# Reading mutations in a minibinder for a PPC domain protein

The target is a PPC domain-containing protein from Tissierellia, possibly one domain of a longer chain.

Target sequence: MRYREYYDNVLVRIEKGEDVVEKLFELVEKLQLKNGSISGIGASDNITVGLYSVEKQEYTKKNFTGEMEITSILGNISTMNDKPYLHMHITFADENLNVHGGHLNEAIISATCEIIINKIDEKVDRFKDSETGLNLYDI

The binder starts as this 70-residue miniprotein: NELVASAIRAANINGYDFFQAFVMFKVEMRKQGADDKSNEELYELFLENIPEFLADEGFISEEELEELKQ

Predicted structure:
Amino acid sequence: MRYREYYDNVLVRIEKGEDVVEKLFELVEKLQLKNGSISGIGASDNITVGLYSVEKQEYTKKNFTGEMEITSILGNISTMNDKPYLHMHITFADENLNVHGGHLNEAIISATCEIIINKIDEKVDRFKDSETGLNLYDI
Amino acid sequence: NELVASAIRAANINGYDFFQAFVMFKVEMRKQGADDKSNEELYELFLENIPEFLADEGFISEEELEELKQ
Repeated sequence: MRYREYYDNVLVRIEKGEDVVEKLFELVEKLQLKNGSISGIGASDNITVGLYSVEKQEYTKKNFTGEMEITSILGNISTMNDKPYLHMHITFADENLNVHGGHLNEAIISATCEIIINKIDEKVDRFKDSETGLNLYDI
Repeated sequence: NELVASAIRAANINGYDFFQAFVMFKVEMRKQGADDKSNEELYELFLENIPEFLADEGFISEEELEELKQ
């Protein structure tokens, strides 16, 4: 992973063989980011996504392999229990250009992934909402 | 292993906490010099250590951990 800090932004390049989620968490922790937004595009050969059912309070996973274009990574940075909390969704096209997406669990980069982090200069926490079972912004 | 499965179920009450826990575990292992381990190797190590790790990180309580160890 390579990154370059600007005043309000961090430019990030996730390298071949690296997991986007792991590397972004590592970077957020290293830079002590407590609030911000994440956007990116790239290429992957192994993506795991999830979908949360509020009705059932259940999480379903699916793994995709093969050549894939990451058309979006969108997410945010917050804190929960004094630890970094990353919440990211992904959209990607498979080898037939069919589009898939979900809550990003893992994306192993096959060529490059280019990400911009916009930093927000104020801590934001999350709390567990008993009604949805989700960790929500405490705002 | 039943302890591992029970700890996963307790953490999975909030579908995002399990994935966040595994990401936190991977980053901690990298700090300890596990840079050469695959995702699969790290996942296996995570499952071996998951009850204690989940308690230490606050995903389950110490009481829940002790109940799972019975």

The target's site combines helical residues V21, E22, F25, E26 and E29 with strand residues including Y59, K61, K83 to L86, H103 to E106, K128 and N135.

Every structure and binding outcome here is predicted by computation, not measured. Each design is made from, and compared with, the best design so far, initially the starting sequence. Mutations always refer to the binder.

## N14D+Q20Y+K31R+N39M

Q: The starting binder has no reliable placement on the target, so its contacts are unknown. Statement: mutating loop residue N14, Q20 and K31 in helix 2, and N39 in helix 3 would impair predicted recognition. True?

A: True, predicted recognition is impaired. The placement stays uncertain, and no single mutation can be blamed.

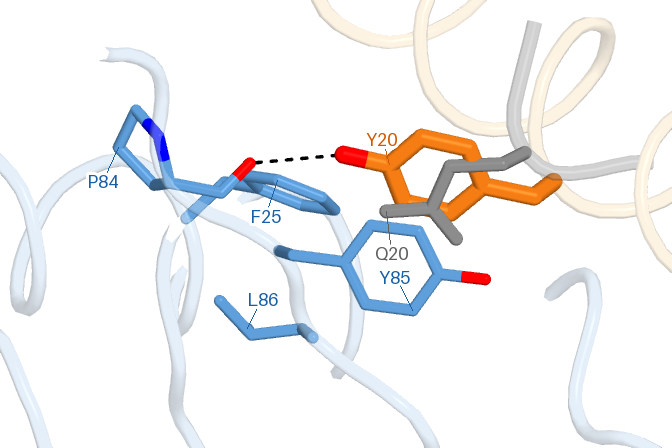
Q20Y near target F25, Y85 and L86, with the old binder laid onto the new pose; the old side chain is gray, the new one orange and target residues blue. The close-ups each come from a single predicted structure, whose polar contacts are dashed; some don't hold up in repeat predictions, and the text doesn't count them.

## N14L

Q: Binder N14, a polar loop residue, has no established partner. Does making it a hydrophobic leucine impair predicted binding?

A: Yes, predicted binding is impaired. The binder still lacks a dependable pose, so contacts offer no explanation.

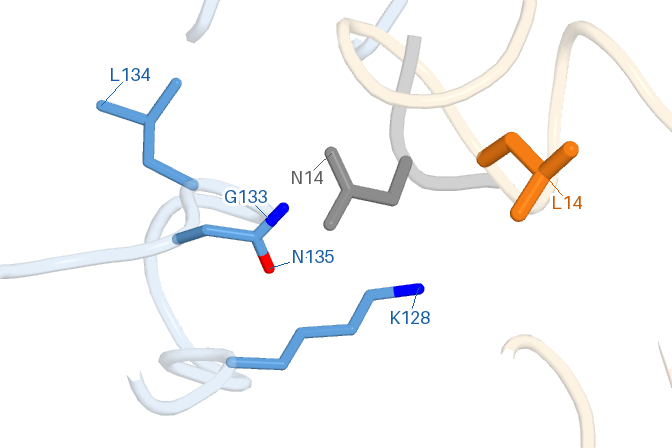
N14L with target K128, G133, L134 and N135.

## F19W+M24R

Q: Binder F19 and M24 lie in helix 2, with unknown contacts. Would you expect tryptophan and arginine here to help engage the target?

A: No, predicted engagement seems unaffected, although a pose does emerge. W19 rests against target N105 and hydrogen-bonds to its backbone. R24 lies against target F25 and hydrogen-bonds to the P84 backbone. These contacts bring no clear gain, and the mutations are not kept.

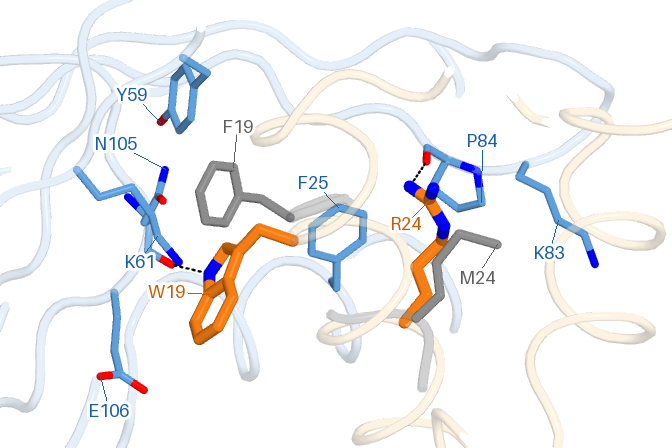
F19W+M24R with target F25, K61, P84 and N105.

## E57Q

Q: Binder E57, in helix 3, has no known contact. Statement: removing its charge with E57Q would impair predicted recognition. True?

A: Not true; predicted recognition stays about steady, and the pose remains unresolved. The charge seems to matter little in this sequence.

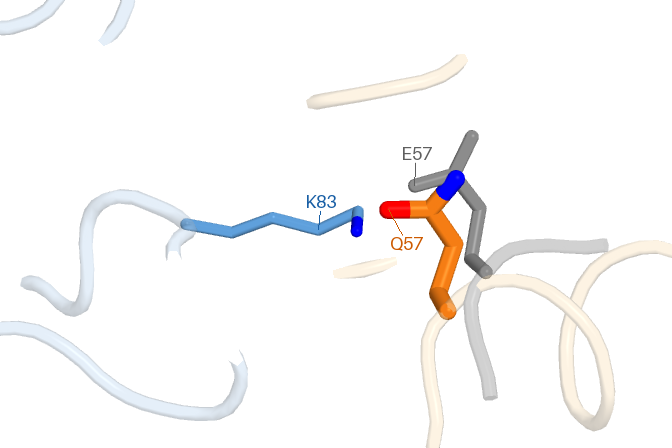
E57Q with target K83.

## K26W+E57Q

Q: Neither K26 in binder helix 2 nor E57 has a defined partner. Does combining K26W with E57Q impair predicted binding?

A: Yes, predicted binding is impaired, again without a trustworthy pose. E57Q alone changed little, so swapping the positive lysine for a bulky tryptophan is the likelier cause.

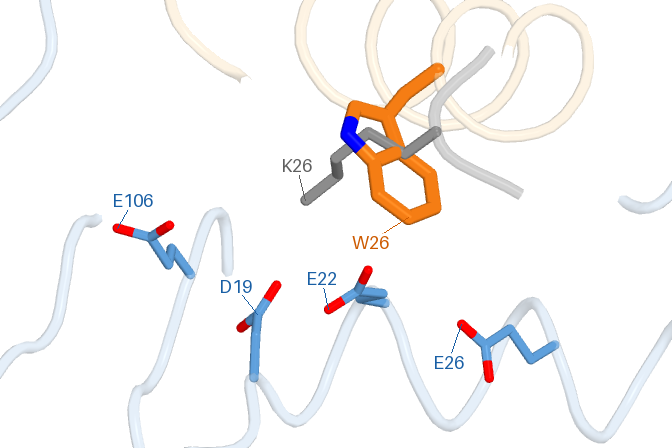
K26W with target D19, E22, E26 and E106.

## E57F

Q: Would you expect an aromatic ring in place of binder E57, whose contacts are unknown, to help engage the target?

A: No, predicted engagement is about the same, and no firm placement appears. Neither replacement at 57 has made a difference on its own, and the starting sequence remains the best design so far.

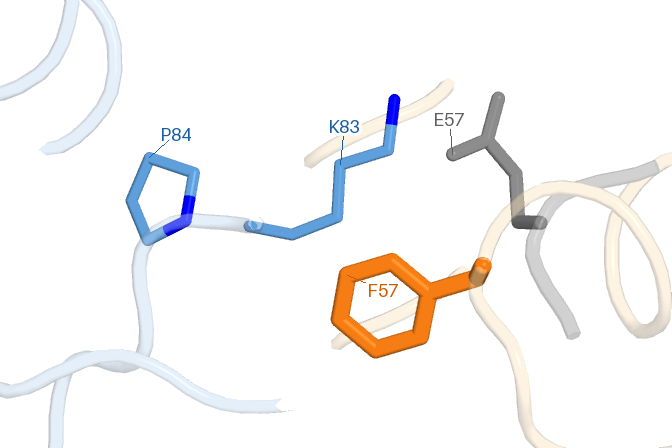
E57F with target K83 and P84.

## F19D+F59Y

Q: Binder F19 in helix 2 and F59 in a loop have no established contacts. Statement: making them aspartate and tyrosine would impair predicted recognition. True?

A: Not true; predicted recognition improves, and this becomes the best design so far. The binder now has a defined pose. D19 forms a salt bridge with target K61 and both hydrogen-bonds to and rests against N105, while binder Y59 only grazes target N81. A small acid plausibly suits this positive, polar patch, though the two mutations are not tested apart.

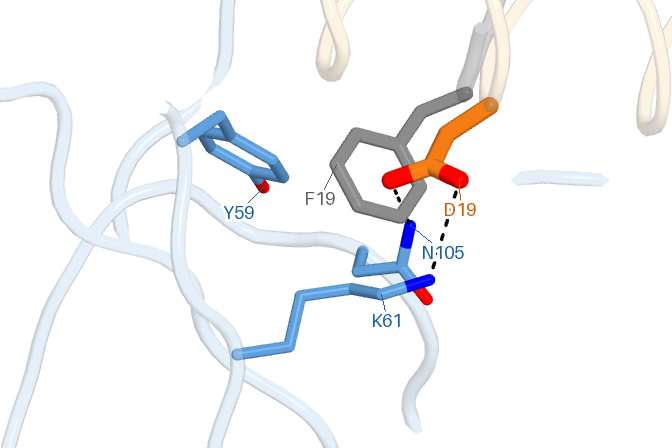
F19D with target Y59, K61 and N105.

## N12Y+Y16F+D17R+R30E

Q: Binder loop residue N12 hydrogen-bonds to target K128. In helix 2, Y16 lies against target Y59 and H103 and hydrogen-bonds to the L86 backbone, D17 hydrogen-bonds to target Y85 and N135, and R30 forms a salt bridge with target E22. Does mutating all four impair predicted binding?

A: Yes, predicted binding is severely impaired, and the pose is lost. F16 lacks tyrosine's hydroxyl, R17 reverses a charge, and E30 would face another acid. Any of these, or the bulkier Y12, could contribute.

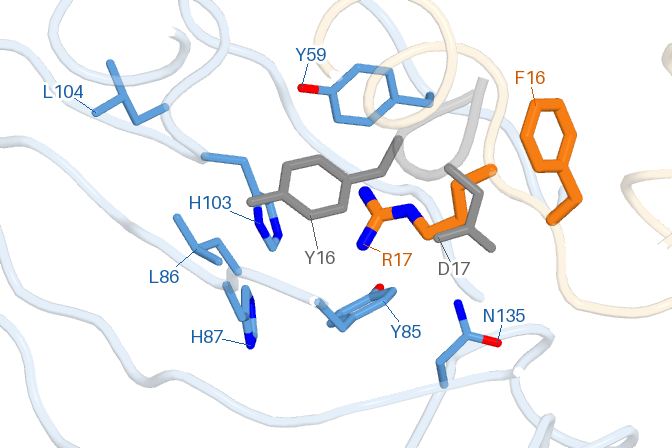
D17R+Y16F with target Y59, Y85, L86, H103 and N135, the variant laid onto the earlier design's pose.

## K26I

Q: Binder K26 forms a salt bridge with target E22. Would you expect isoleucine here to help engage the target?

A: No, it is predicted to hinder engagement, and the placement becomes unreliable. Isoleucine cannot pair with the acid. Together with the K26W result, this suggests the position needs its positive charge.

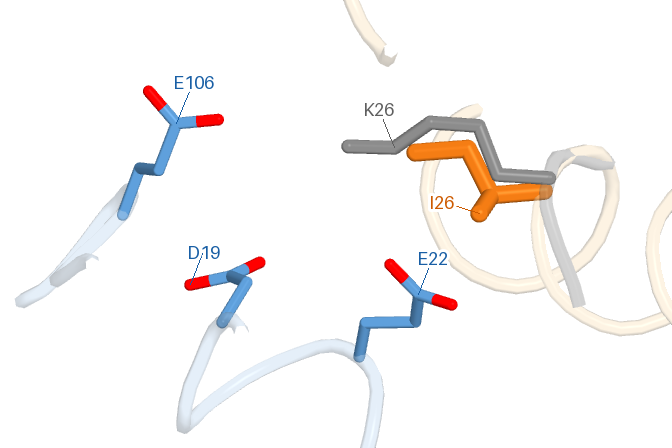
K26I with target D19, E22 and E106.

## Q20E+K26H

Q: Binder Q20 sits against target F25 and Y85 and hydrogen-bonds to the L86 backbone, while K26 pairs with target E22. Statement: Q20E+K26H would impair predicted recognition. True?

A: True, predicted recognition is greatly impaired, and no credible pose remains. E20 would press a charge against aromatic rings, and the shorter, mostly neutral H26 is a poor salt-bridge partner. Both may contribute.

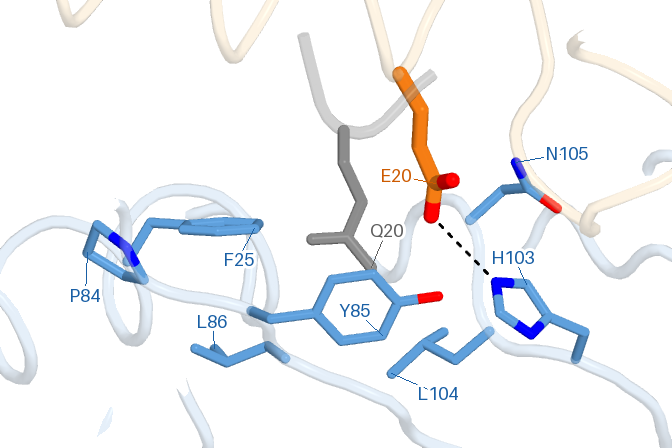
Q20E with target F25, Y85 and L86.

## D17E+K31E

Q: Binder D17 hydrogen-bonds to target Y85 and N135, and K31 in helix 2 forms a salt bridge with target E29. Does making both glutamate impair predicted binding?

A: No; predicted binding is left about intact. E17 keeps the bond to target N135 and trades Y85 for a salt bridge with K128. E31 sits near the like charge of target E29, while binder K26 gains packing against E22. Gains and losses may cancel, and the mutations are not kept.

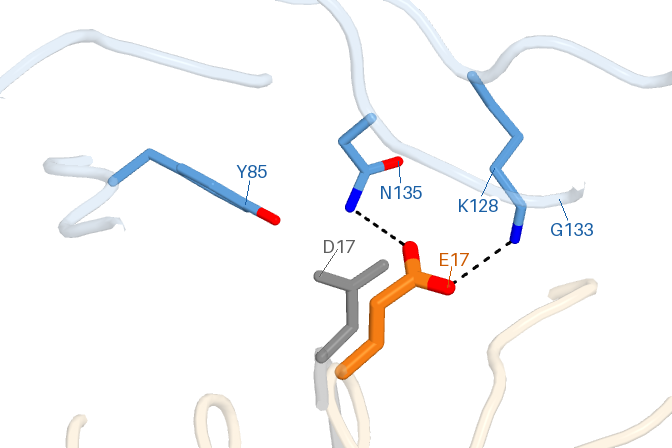
D17E with target Y85, K128 and N135.

## N14E+V23Y

Q: Binder N14 only brushes target G133 and L134, while V23 in helix 2 nestles against target V21, E22 and F25. Would you expect N14E+V23Y to help engage the target?

A: No, it is predicted to hinder engagement, and the binder loses its settled position. Tyrosine may be too large for the space valine fills, but this design cannot separate the two mutations.

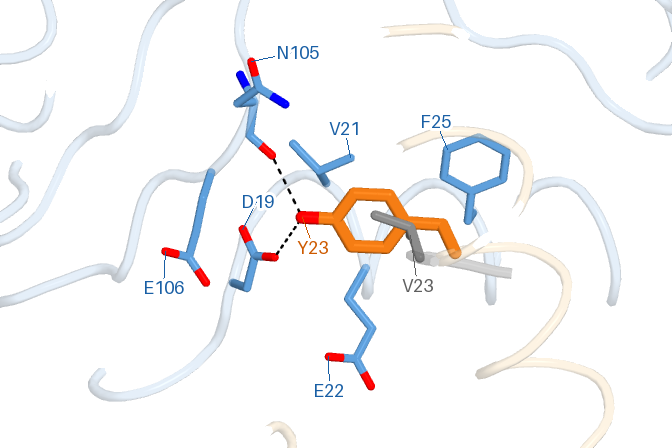
V23Y with target V21, E22 and F25.

## Q20L+M24H+D56A+G58E

Q: Binder Q20 contacts target F25, Y85 and the L86 backbone, and M24 rests on target F25. Binder D56 in helix 3 and G58 in the following loop have no lasting contacts. Statement: mutating all four would impair predicted recognition. True?

A: Not true; predicted recognition improves, making this the best design so far. L20 gives up the backbone hydrogen bond but stays against target F25 and Y85. H24 lies against target F25 and K83, E58 skims K83, and A56 makes no steady contact.

Elsewhere, binder V27 now meets target F25, binder Y59 meets target K83, and the N14 backbone hydrogen-bonds to target N81, while D17 loses its bond to Y85. Better hydrophobic cover of the aromatic patch is a plausible reason for the gain, but the credit cannot be divided.

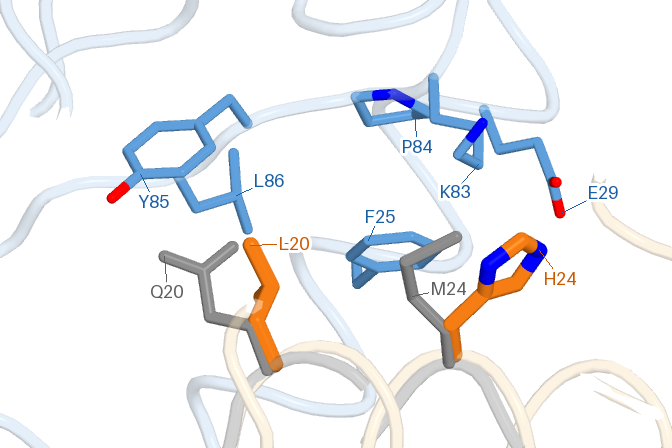
Q20L+M24H with target F25, K83 and Y85.

## V4L+N12V+D19F+Y59F

Q: Binder V4 in helix 1 has no lasting contact, and N12 lightly touches target K128. Binder D19 bonds with target K61 and N105, and binder Y59 leans on target K83. Does mutating all four impair predicted binding?

A: Yes, predicted binding is severely impaired, and the pose is no longer dependable. D19F+Y59F undoes the pair that accompanied the earlier gain. Losing the salt bridge to target K61 is a likely factor, though the other mutations may also matter.

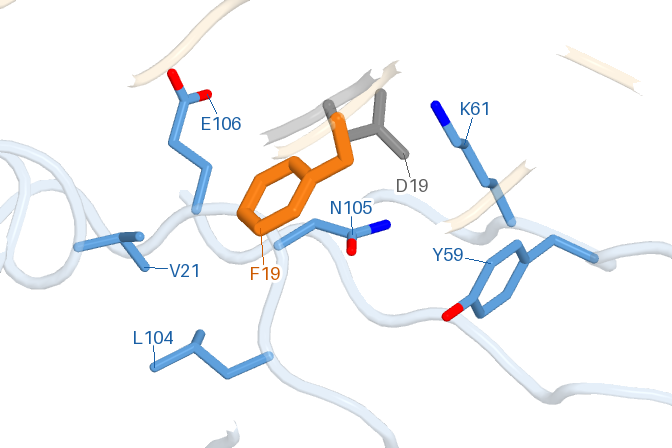
D19F with target Y59, K61 and N105.

## N14Q+E57D

Q: Through their backbones, binder N14 hydrogen-bonds to target N81 and binder E57 to target K83. Would you expect these two conservative mutations to help engage the target?

A: No, they are predicted to hinder engagement. D57 keeps its bond, while Q14 only grazes target N81. The contacts change too little to explain the decline with confidence.

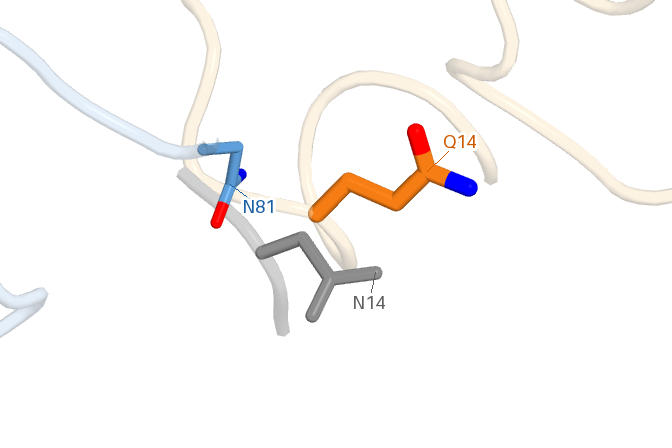
N14Q with target N81.

## N14E

Q: Binder N14 still hydrogen-bonds to target N81 through its backbone. Statement: N14E alone would impair predicted recognition. True?

A: Not true; predicted recognition improves greatly, and this becomes the best design so far. E14 has no steady target contact, so the effect seems indirect. Nearby, binder N12 gains packing against target K128, and Y16 against target Y59 and Y85. The loop may seat these neighbors better, which also suggests that the bond to N81 is dispensable.

This result points to V23Y as the liability in N14E+V23Y, although the surrounding sequence has changed since.

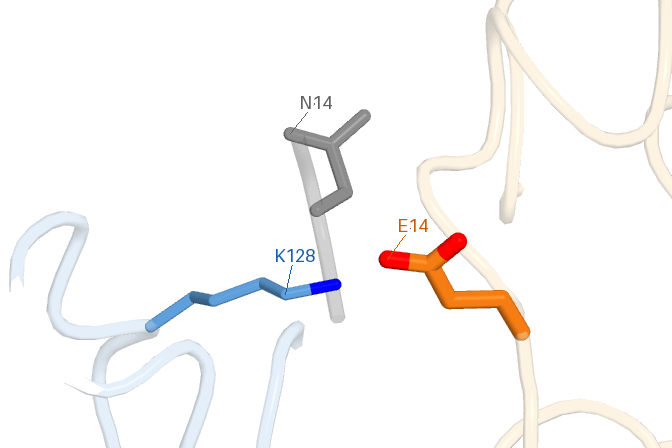
N14E with target K128, the old binder laid onto the new pose.

## F18E

Q: Binder F18, in helix 2, makes no lasting contact with the target. Does replacing it with glutamate impair predicted binding?

A: Yes, predicted binding is impaired. E18 makes no lasting contact either, so the interface does not explain the loss. The ring may support the binder's own fold.

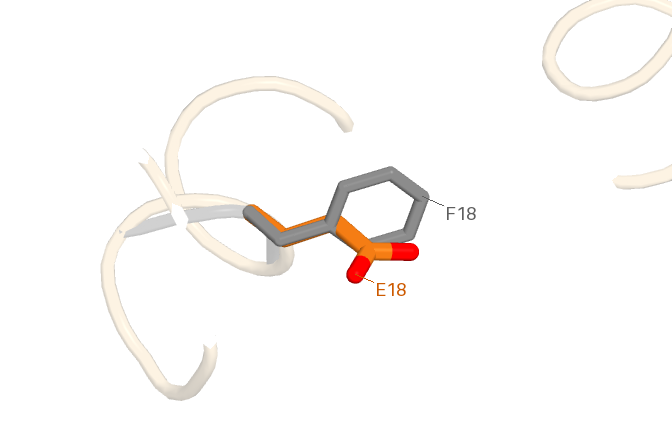
F18E, with no target residue close enough to be drawn.

## The resulting binder

The best design overall carries N14E+F19D+Q20L+M24H+D56A+G58E+F59Y. It is predicted to bind far better than the start, with a confidently modelled interface.

Final sequence: NELVASAIRAANIEGYDFDLAFVHFKVEMRKQGADDKSNEELYELFLENIPEFLAAEEYISEEELEELKQ

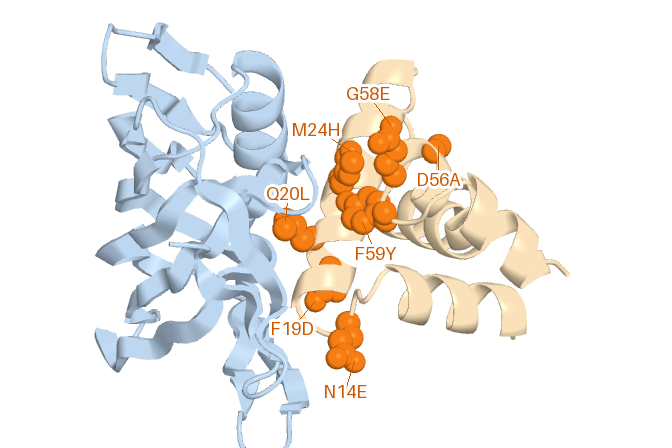
The whole final complex, with the target pale blue, the binder pale orange and side chains that differ from the start as orange spheres.

## What this target wants from a binder

The predictions favor an interface carried by binder helix 2. At its hydrophobic center, L20, a compact V23, H24 and V27 cover target F25, with L20 also reaching Y85. Binder Y16 packs against target Y59, Y85 and H103 and hydrogen-bonds to the L86 backbone.

Around that center, they favor complementary charges and hydrogen bonds: aspartate at 19 for target K61 and N105, an acid at 17 for N135, and positive side chains at 26 and 30 for E22. Binder K31 pairs with target E29 but seems less essential.

At the edges, binder N12 holds target K128, while Y59 and the backbones of E57 and E58 meet target K83. Glutamate is favored at 14 and phenylalanine at 18, although neither steadily touches the target.

The predictions argue against removing the positive charge at 26, or placing leucine at 14 or glutamate at 18. With less certainty, because these changes came in groups, they also disfavor phenylalanine at 19, an acid at 20, a bulky ring at 23 and charge reversals at 17 and 30.